# A Minibinder for 1-Phosphofructokinase, Edit by Edit

The target is 1-phosphofructokinase, and the binder is a 75-residue minibinder.

Target sequence: MIATITLNPSVDMRYELGELKLNKVHRTKDYEKTAGGKGINVSRVLRLLGEEVTGVGLLGGSNGEFIRGKLENLSIVDEFVSIKEETRNCIALITKKSASATEVLEAGPTISEDEIALFIKKYEKIVKDFEFIVASGSLPKGISKSFYKQLAQKAAENGKKFILDTSGEPLFHGIQGKPFLIKPNRQEICQLLQKKRVSQEEMIAEATKICERGVQYVLLSLGREGAILITKDESIRAIISEVKTINAVGSGDAMVAGITLALAKGYGIRDALRFSVACGMANAAEEITGYIQLKNVENFYNEITIV

Starting binder, the first baseline: MLDEFLDLSLEERLKFGRFLYFIRYGKDADGVSDEELLKVRESMAISYYRVAPEFDKSGRLYSDEDLKRIFARLR

The two are predicted to dock like this:
């Protein structure tokens, strides 16, 4: 049983334009509105893999109701807490001429103390009922930078496996809660080390230190260079072939979905890493964020080399 | 998009069925009967078709009747 946590979801508005000109009116019929949020993307991939999933988090207003409708269409069990302020929009303006993207990201709702308390009450039930709890994405305003640390601690106290995919201060504090698995990328390791650049060797060294502090798994995602799964005892590398990348957005979330499912099913760690990366590659080969074709997962799974 | 399960030969269905068995149970399908592999493939395909339309921009949900038609083609 898997639950996902999305504390700062969004309605994602995507507009395709021929070109973007400042101080001009643009008209397009090429636009779409989707349910956004990293934990929601994890749930989407899990559903395509045939896994039941419960979504937990914070949703408000008309945007919140739009997202709940999308959860229902995907048969994701909705355990989101309602909040007073509107769930944020995220806007992407895509230009065909230059293949560029301009984004407007709203700050999002401020969460009240009462709403945090309602979420904690919900989480206490979730942590008792679910073996795997996946928390992905940013924290909204009003929530402490240590919030993921607290959630990870509660999961550990109940013998449950907390998986964390976040950035910056929430990641730094979250690690202190000893999550079962984290999935940092190079930039997120840079943030932890307060460096502009890090070598792959430095990433492995930091991941090893994190495992020594009590995190069982660190899944380093390396984009085109594949991935490395670090434990206290070993470093396991997935070597990938070049994939024709159509949309890299959501590939990390597909990796989280894949490794969560694999570990929940009792895969060996090499097979879990292989499956995780295969899911990430399958998403990268798709135009649609959070989408995979299972035949592609099979093909990538068979092509990946584990060393 | 939605056709990856349809119109496959028996050999192709069994091969894909072995991978889908691995997804579901976390172990390889050695010694699993052809009948069971085809049942796992069918179950996974039905689950996939219930949610996959959300990704094709049509927003169309399959009715139970639509799923029965798709189910007939899975075999």
């Amino acid at each position: 049983m898997i639950a996902t946590i999305t504390l700062n979801p969004s309605v994602d508005m995507r507009y395709e334009l021929g070109e973007l000109k400042l101080n001009k009116v643009h008209r397009t019929k090429d636009y779409e509105k989707t349910a956004g949020g990293k934990g929601i993307n994890v749930s989407r991939v899990l559903r395509l893999l045939g896994e039941e999933v419960t979504g937990v988090g914070l949703l408000g207003g008309s945007n919140g109701e739009f997202i709940r409708g999308k959860l229902e269409n995907l048969s994701i069990v909705d355990e989101f807490v309602s909040i007073k302020e509107e769930t944020r929009n995220c806007i992407a303006l895509i230009t065909k001429k230059s293949a560029s993207a301009t984004e407007v990201l709203e700050a999002g709702p401020t969460i009240s103390e009462d709403e945090i308390a309602l979420f904690i009450k919900k989480y206490e039930k979730i942590v008792k009922d679910f073996e795997f709890i996946v928390a992905s994405g940013s924290l909204p305003k009003g929530i402490s930078k240590s919030f993921y640390k607290q959630l990870a601690q509660k999961a550990a106290e109940n013998g449950k496996k907390f998986i964390l995919d976040t950035s910056g201060e929430p990641l730094f504090h979250g690690i202190q809660g000893k999550p079962f698995l984290i999935k940092p990328n190079r930039q997120e390791i840079c943030q932890l080390l307060q460096k502009k650049r890090v070598s792959q060797e430095e990433m492995i060294a930091e991941a090893t230190k994190i495992c020594e502090r009590g995190v069982q798994y660190v899944l380093l995602s390396l984009g085109r260079e594949g991935a490395i799964l670090i434990t206290k005892d070993e470093s396991i590398r997935a070597i990938i072939s070049e994939v024709k990348t159509i949309n890299a957005v959501g590939s990390g979330d597909a990796m989280v979905a894949g490794i969560t499912l694999a570990l929940a099913k009792g895969y060996g760690i090499r097979d879990a890493l292989r499956f995780s990366v295969a899911c990430g590659m399958a998403n990268a080969a798709e135009e649609i964020t959070g989408y995979i074709q299972l035949k592609n997962v099979e093909n990538f799974y068979n092509e990946i080399t584990i060393v | 998009m939605l056709d990856e399960f349809l119109d496959l030969s028996l050999e192709e269905r069994l091969k894909f069925g072995r991978f889908l068995y691995f997804i579901r149970y976390g172990k390889d399908a050695d010694g699993v009967s052809d009948e069971e592999l085809l049942k796992v493939r069918e179950s996974m395909a039905i689950s996939y078709y219930r949610v996959a339309p959300e990704f094709d921009k049509s927003g169309r949900l399959y009715s139970d009747e639509d799923l029965k038609r798709i189910f007939a083609r899975l075999r």

The structures and every reported effect on binding are computed, not measured in an experiment.

## F19Y

Binding to the target is what is examined for the F19Y variant, and the predicted result is a large loss relative to the baseline. Phe19, in the binder's first helix, packs on the target's Phe275, Val297, Glu298 and Tyr301. Tyrosine keeps the ring and adds a hydroxyl, yet the model finds no trustworthy placement for the variant. Perhaps this mostly greasy site has no good partner for the extra polar group. The baseline stays.

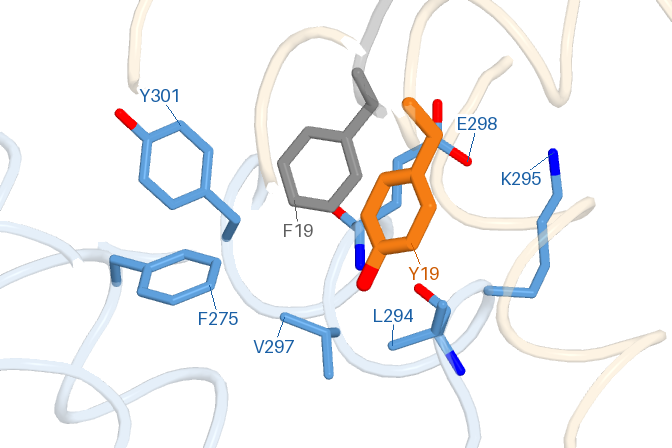
The F19Y edit, with the old side chain in gray, the new one in orange and target residues, including Phe275, Val297 and Tyr301, in blue. Dashes in these pictures mark polar contacts in a single prediction; the text goes by what most predictions agree on, which may be fewer bonds.

## F19D/L20F/Y25W/V51T

F19D/L20F/Y25W/V51T makes predicted binding far weaker, and the baseline is kept. Three edits fall in helix 1: Phe19 is a major contact, while Leu20 and Tyr25 only graze the target's Leu294 and Lys265. Val51, in helix 2, packs on the target's Arg47, Leu48 and Leu74. No dependable pose emerges, so the new contacts are unknown. Asp19 would put a negative charge near the target's Glu298, a likely handicap, but the four edits cannot be separated.

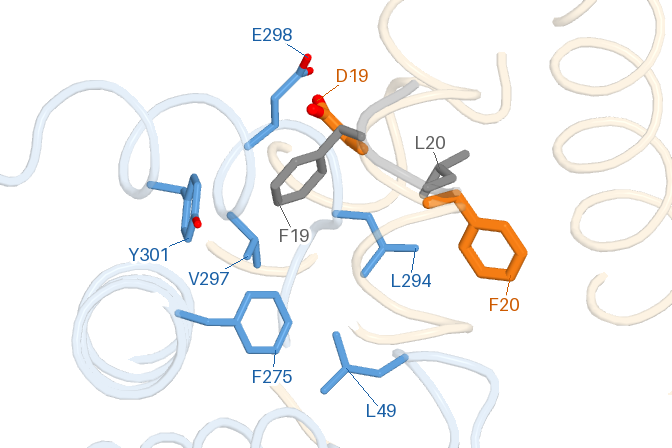
F19D and L20F laid onto the baseline's pose, near the target's Phe275, Leu294, Val297 and Glu298.

## F19M

Should F19M be made, recognition of the target is predicted to deteriorate sharply, so the baseline does not change. Met19 still packs on the target's Phe275, Glu298 and Tyr301 but loses Val297. Nearby, the binder's Glu4 stops packing on Leu294, and Ile23 loses Leu261. Methionine is greasy but has no ring, so it probably fills the space less well than phenylalanine.

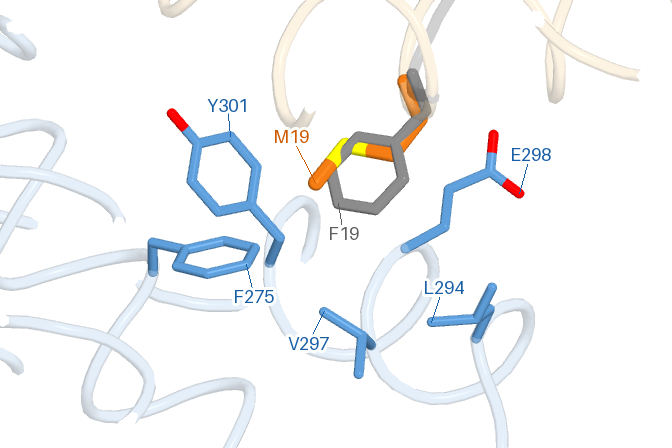
The F19M edit beside the target's Phe275, Val297, Glu298 and Tyr301.

## I23W

Provided I23W is present, the binder's hold on the target is expected to loosen, and the edit is not kept. Ile23, in helix 1, packs on the target's Leu261 and Phe275. Trp23 keeps Phe275, trades Leu261 for Val297, and gains a backbone hydrogen bond to Tyr267. The binder's Phe5 also picks up Leu294. In exchange, Phe19 loses Phe275, and Phe22 loses its own backbone hydrogen bond to Tyr267. The larger side chain seems to win contacts at its neighbors' expense.

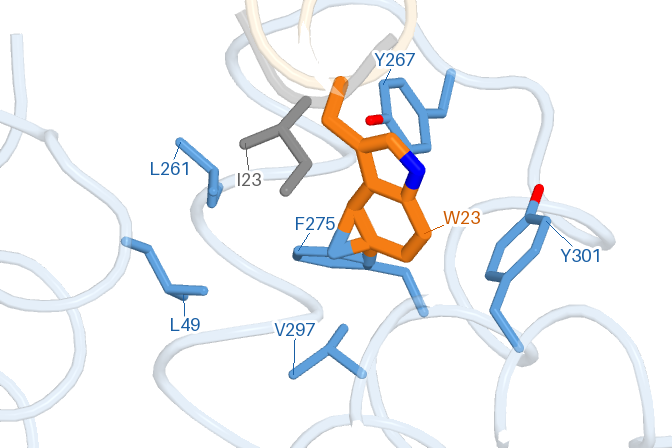
The I23W edit among the target's Leu261, Tyr267, Phe275 and Val297.

## F55T

The modelled interface of F55T with the target is likely far worse than the baseline's, which remains in place. In helix 2, Phe55 packs on the target's Arg44, Leu48, Leu74, Ile288 and Tyr291. Threonine is much smaller and carries a hydroxyl, so it probably cannot cover this broad patch. The variant has no reliable docked arrangement in which to check.

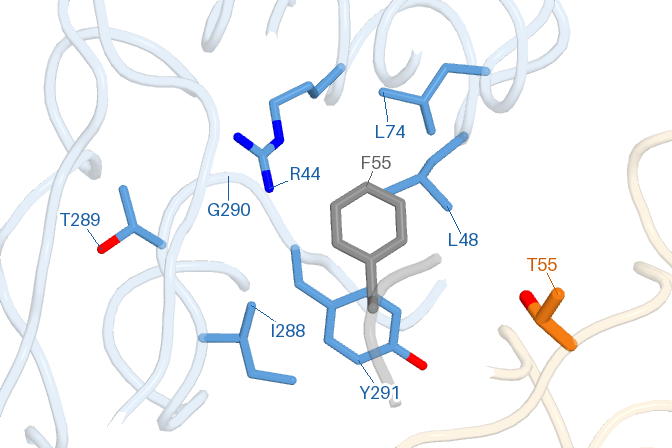
F55T laid onto the baseline's pose, near the target's Arg44, Leu48, Leu74, Ile288 and Tyr291.

## F16L/F22R/E54D/F55M

Binding to the target is what is examined for the F16L/F22R/E54D/F55M variant, and the predicted result is parity with the baseline, which is retained. In helix 1, Leu16 swaps Phe16's contacts with the target's Leu294 and Lys295 for Glu298. Arg22 loses Phe22's backbone hydrogen bond to Tyr267 but gains a salt bridge with Asp271 and a hydrogen bond to Tyr301.

In helix 2, Glu54 has a salt bridge with the target's Lys70 and a hydrogen bond to Asn73, whereas the shorter Asp54 only brushes Asn73. Met55 keeps just Arg44 and Tyr291. Elsewhere, Leu20 gains Leu294, while Glu4, Ile23 and Leu61 each lose a packing contact. Arg22's new charge pairing may offset some losses, though no variant isolates it.

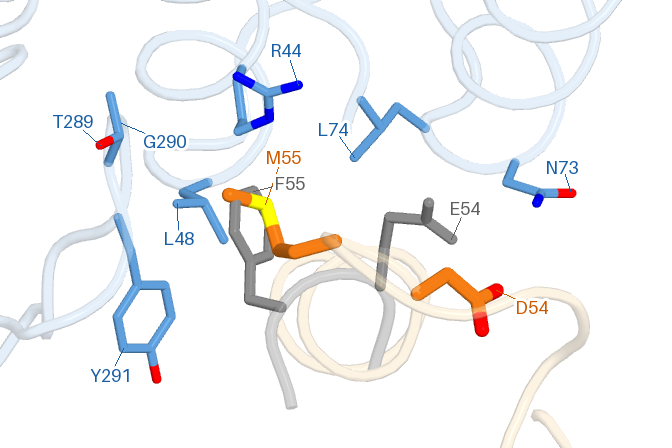
E54D and F55M near the target's Arg44, Leu48, Asn73, Leu74 and Tyr291.

## A52F

A52F makes predicted binding far weaker, and the baseline holds its place. Ala52, in helix 2, sits close to the target's Leu48 with only slight contact. Phenylalanine is far larger, and the model no longer settles on a credible pose. Crowding against the target is a plausible reason.

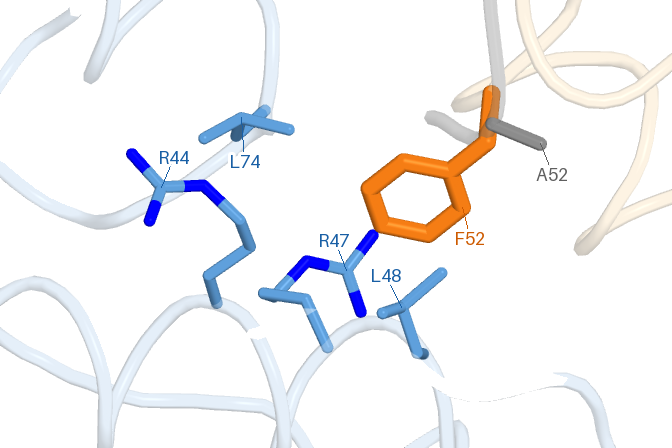
The A52F edit near the target's Arg44, Arg47, Leu48 and Leu74.

## F5V/I23Y/S47Y/Y48W

Should F5V/I23Y/S47Y/Y48W be made, recognition of the target is predicted to deteriorate severely, so none of these edits is adopted. Phe5, in a loop, and Ser47, in helix 2, make only marginal contact in the baseline. Ile23 packs on the target's Leu261 and Phe275. Tyr48, in helix 2, packs on Leu48 and Leu294 and hydrogen-bonds to Tyr291 and the backbone of Ile292. Three of the four replacements are bulkier, so crowding may contribute, but the variant's pose is too uncertain to tell.

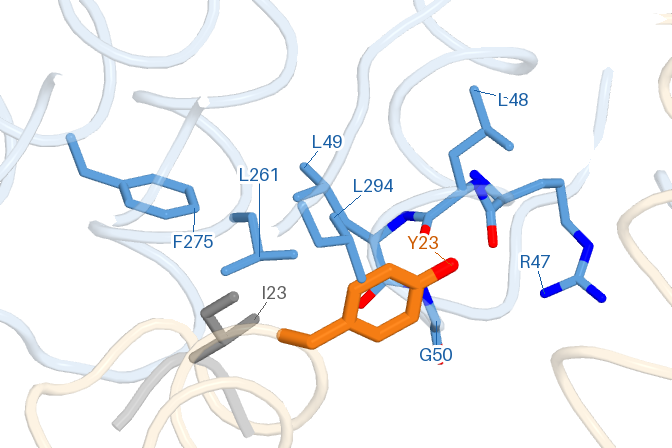
I23Y laid onto the baseline's pose, near the target's Leu49, Leu261 and Phe275.

## K15N/F22E/E54K/L61I

Provided K15N/F22E/E54K/L61I is present, the binder's hold on the target is expected to loosen greatly, and the baseline carries on. Lys15 hardly meets the target's Glu298, and Leu61, in a loop, packs on Asn73. The other two edits change charge: Glu22 would arrive near the target's Asp271, and Lys54 would face Lys70, the former salt-bridge partner of Glu54. Repulsion between like charges is a reasonable suspect, although no firm pose is available and the edits came together.

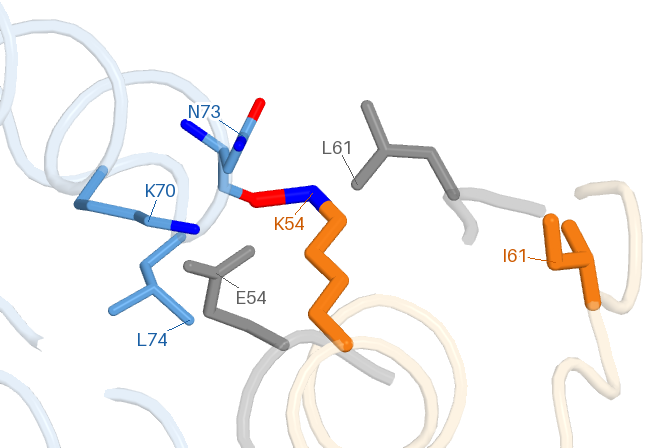
E54K and L61I near the target's Lys70, Asn73 and Leu74.

## R24N/Y48F/E54M/F55K

The modelled interface of R24N/Y48F/E54M/F55K with the target is likely worse than the baseline's, which is kept. Asn24 preserves Arg24's backbone hydrogen bond to the target's Lys265. Phe48 still packs on Leu48 and Leu294 but loses both of Tyr48's hydrogen bonds. Met54 and Lys55 have no lasting contact with the target. Phe16 gains Glu298, while Ile23 loses Leu261 and Leu61 loses Asn73. A charged Lys55 probably suits the greasy patch poorly, but the loss belongs to the whole set.

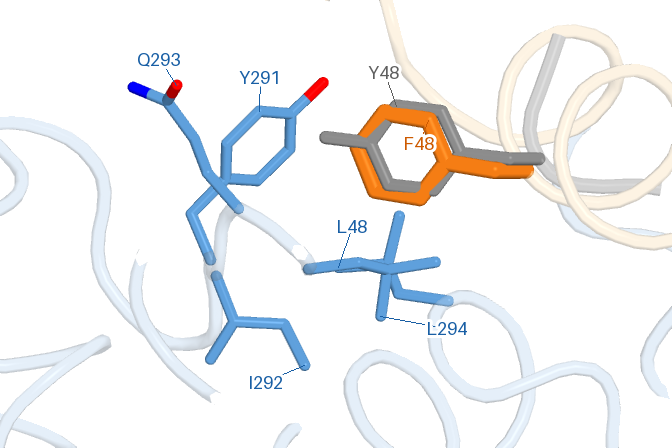
The Y48F edit near the target's Leu48, Tyr291, Ile292 and Leu294.

## L20F/Y25F/Y48W/F55Y

Binding to the target is what is examined for the L20F/Y25F/Y48W/F55Y variant, and the predicted result is a large loss relative to the baseline, which stands. Leu20 and Tyr25 are minor contacts, while Tyr48 and Phe55 are substantial ones. The edits remove a hydroxyl at position 48, where it hydrogen-bonds to the target, and add one at 55, where packing dominates. That mismatch in polarity may matter, but the model offers no convincing pose to confirm it.

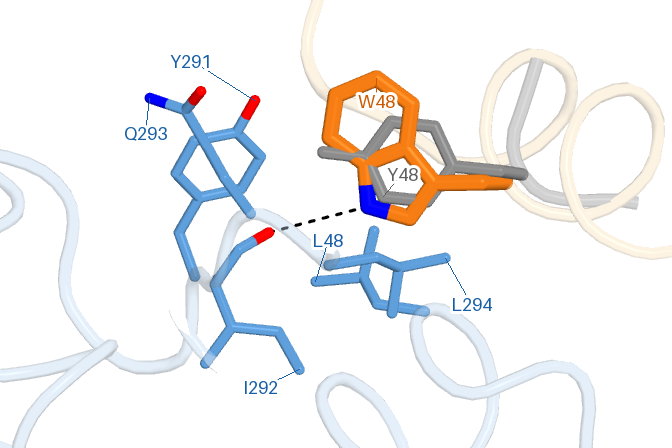
The Y48W edit near the target's Leu48, Tyr291, Ile292 and Leu294.

## F22L/E42R/S47N/V51I

F22L/E42R/S47N/V51I makes predicted binding stronger, and all four edits enter the new baseline. Leu22 keeps the backbone hydrogen bond to the target's Tyr267 and the packing on Tyr267 and Tyr301, dropping only Asp271. Arg42, in helix 2, touches nothing on the target, as Glu42 did before it. The binder's Asn47 hydrogen-bonds to the side chain and backbone of the target's Arg47, where Ser47 made only faint contact. Ile51 packs on the same three residues as Val51.

Leu20 gains Leu294 and Met44 gains Gly50, while Tyr48 loses Leu294 and its bond to the backbone of Ile292. Asn47's polar amide offers the clearest new interaction, though the gain cannot be assigned to it alone.

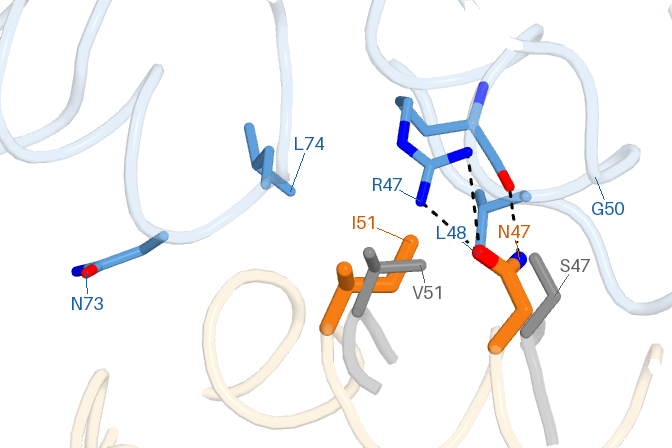
S47N and V51I near the target's Arg47, Leu48, Gly50 and Leu74.

## P53G

Should P53G be made, recognition of the target is predicted to improve, so the edit joins the baseline. Position 53 lies in helix 2 and has no steady contact with the target before or after. The contacts therefore don't explain the gain. Proline interrupts the regular hydrogen bonding of a helix, so its removal may help the binder's own fold.

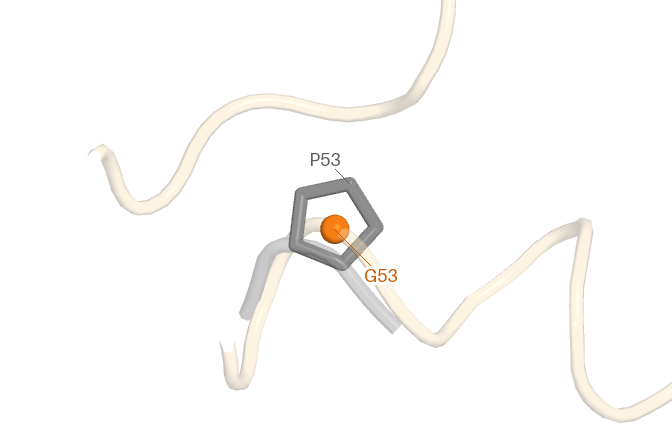
The P53G edit, with no target residue close enough to be drawn.

## L14I

Provided L14I is present, the binder's hold on the target is expected to stay the same, and Leu14 is retained. This helix 1 residue makes no steady contact with the target, and neither does its replacement. Leucine and isoleucine are similar in size and greasiness, which fits the lack of change.

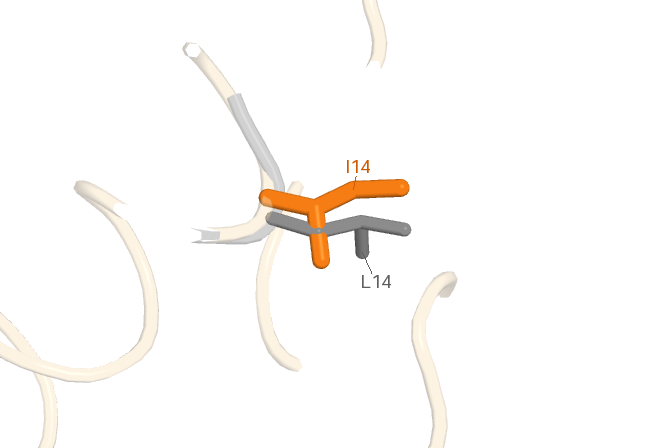
The L14I edit, with no target residue close enough to be drawn.

## R50V

The modelled interface of R50V with the target is likely far worse than the baseline's, which is unchanged. Arg50, in helix 2, makes only glancing contact with the target's Asn73. Valine removes a long, positively charged side chain, and confidence in the pose collapses. So slight a contact does not explain so large a loss.

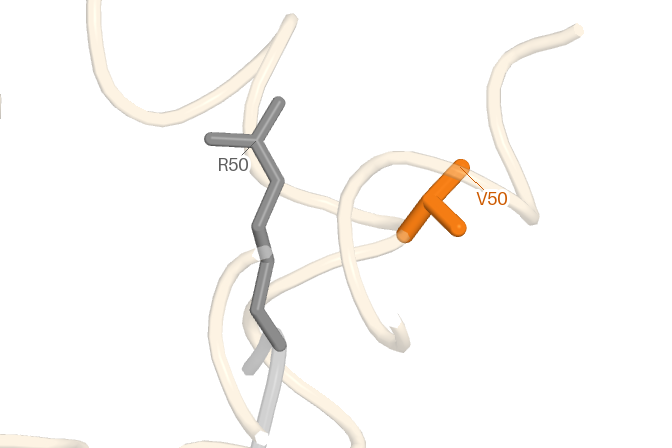
R50V laid onto the baseline's pose, with no target residue close enough to be drawn.

## F16Q/L22E/I23W/L61A

Binding to the target is what is examined for the F16Q/L22E/I23W/L61A variant, and the predicted result is a large loss relative to the baseline, which is kept. Gln16 drops Phe16's packing on the target's Leu294 and Lys295. Glu22 loses the backbone hydrogen bond to Tyr267 and merely skims that residue. Ala61 has little left of Leu61's contact with Asn73.

Trp23 keeps Leu49, Leu261 and Phe275 and adds a hydrogen bond to the backbone of Leu49. Phe5 gains Leu294, but Leu20 loses it, and Phe19 loses Phe275, as it does with I23W alone. Replacing greasy side chains with polar or smaller ones probably costs more than Trp23 returns.

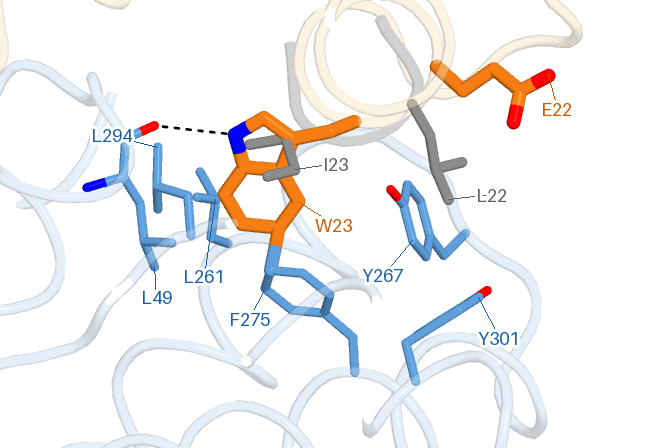
L22E and I23W near the target's Leu49, Leu261, Tyr267 and Phe275.

## The final design

The best design carries F22L/E42R/S47N/V51I and P53G, and its predicted binding is far stronger than the starting binder's.

Final binder sequence: MLDEFLDLSLEERLKFGRFLYLIRYGKDADGVSDEELLKVRRSMAINYYRIAGEFDKSGRLYSDEDLKRIFARLR

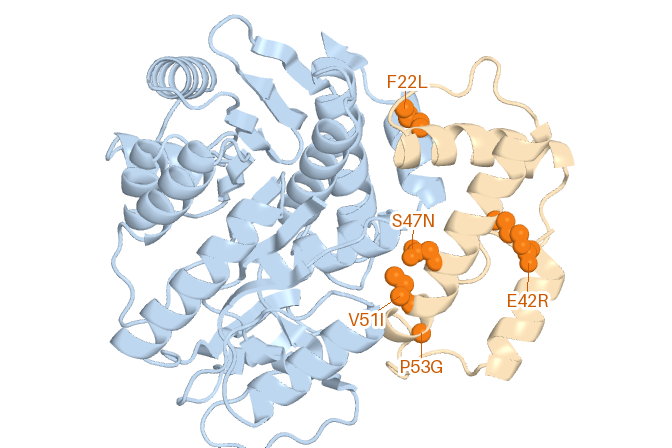
The whole final complex, with the target in pale blue, the binder in pale orange and the side chains that differ from the start as orange spheres.

## What this target wants from a binder

The predictions favor a greasy face on helix 1. Position 19 is the strictest: phenylalanine is preferred, and both tyrosine and methionine fail there on their own. Position 23 favors isoleucine over the bulkier tryptophan. Position 22 accepts leucine within the improved set and arginine within a set at parity, but glutamate appears only in losing sets. Phenylalanine at 16 packs well, though leucine is tolerated in that same parity set.

On helix 2, position 55 needs a large greasy side chain to cover the patch from Arg44 to Tyr291. Threonine alone fails, while methionine passes in company. Around it, polar groups with partners seem useful: Asn47 for the target's Arg47, Tyr48 for Tyr291, and Glu54 for Lys70 and Asn73. The evidence for these three comes only from combined edits.

The predictions also favor keeping position 52 small, Arg50 in place and proline out of position 53, even though contacts alone do not account for the last two. What to avoid is extra bulk where the fit is close, a hydroxyl or charge on the greasy patches, and, more tentatively, a positive charge facing Lys70.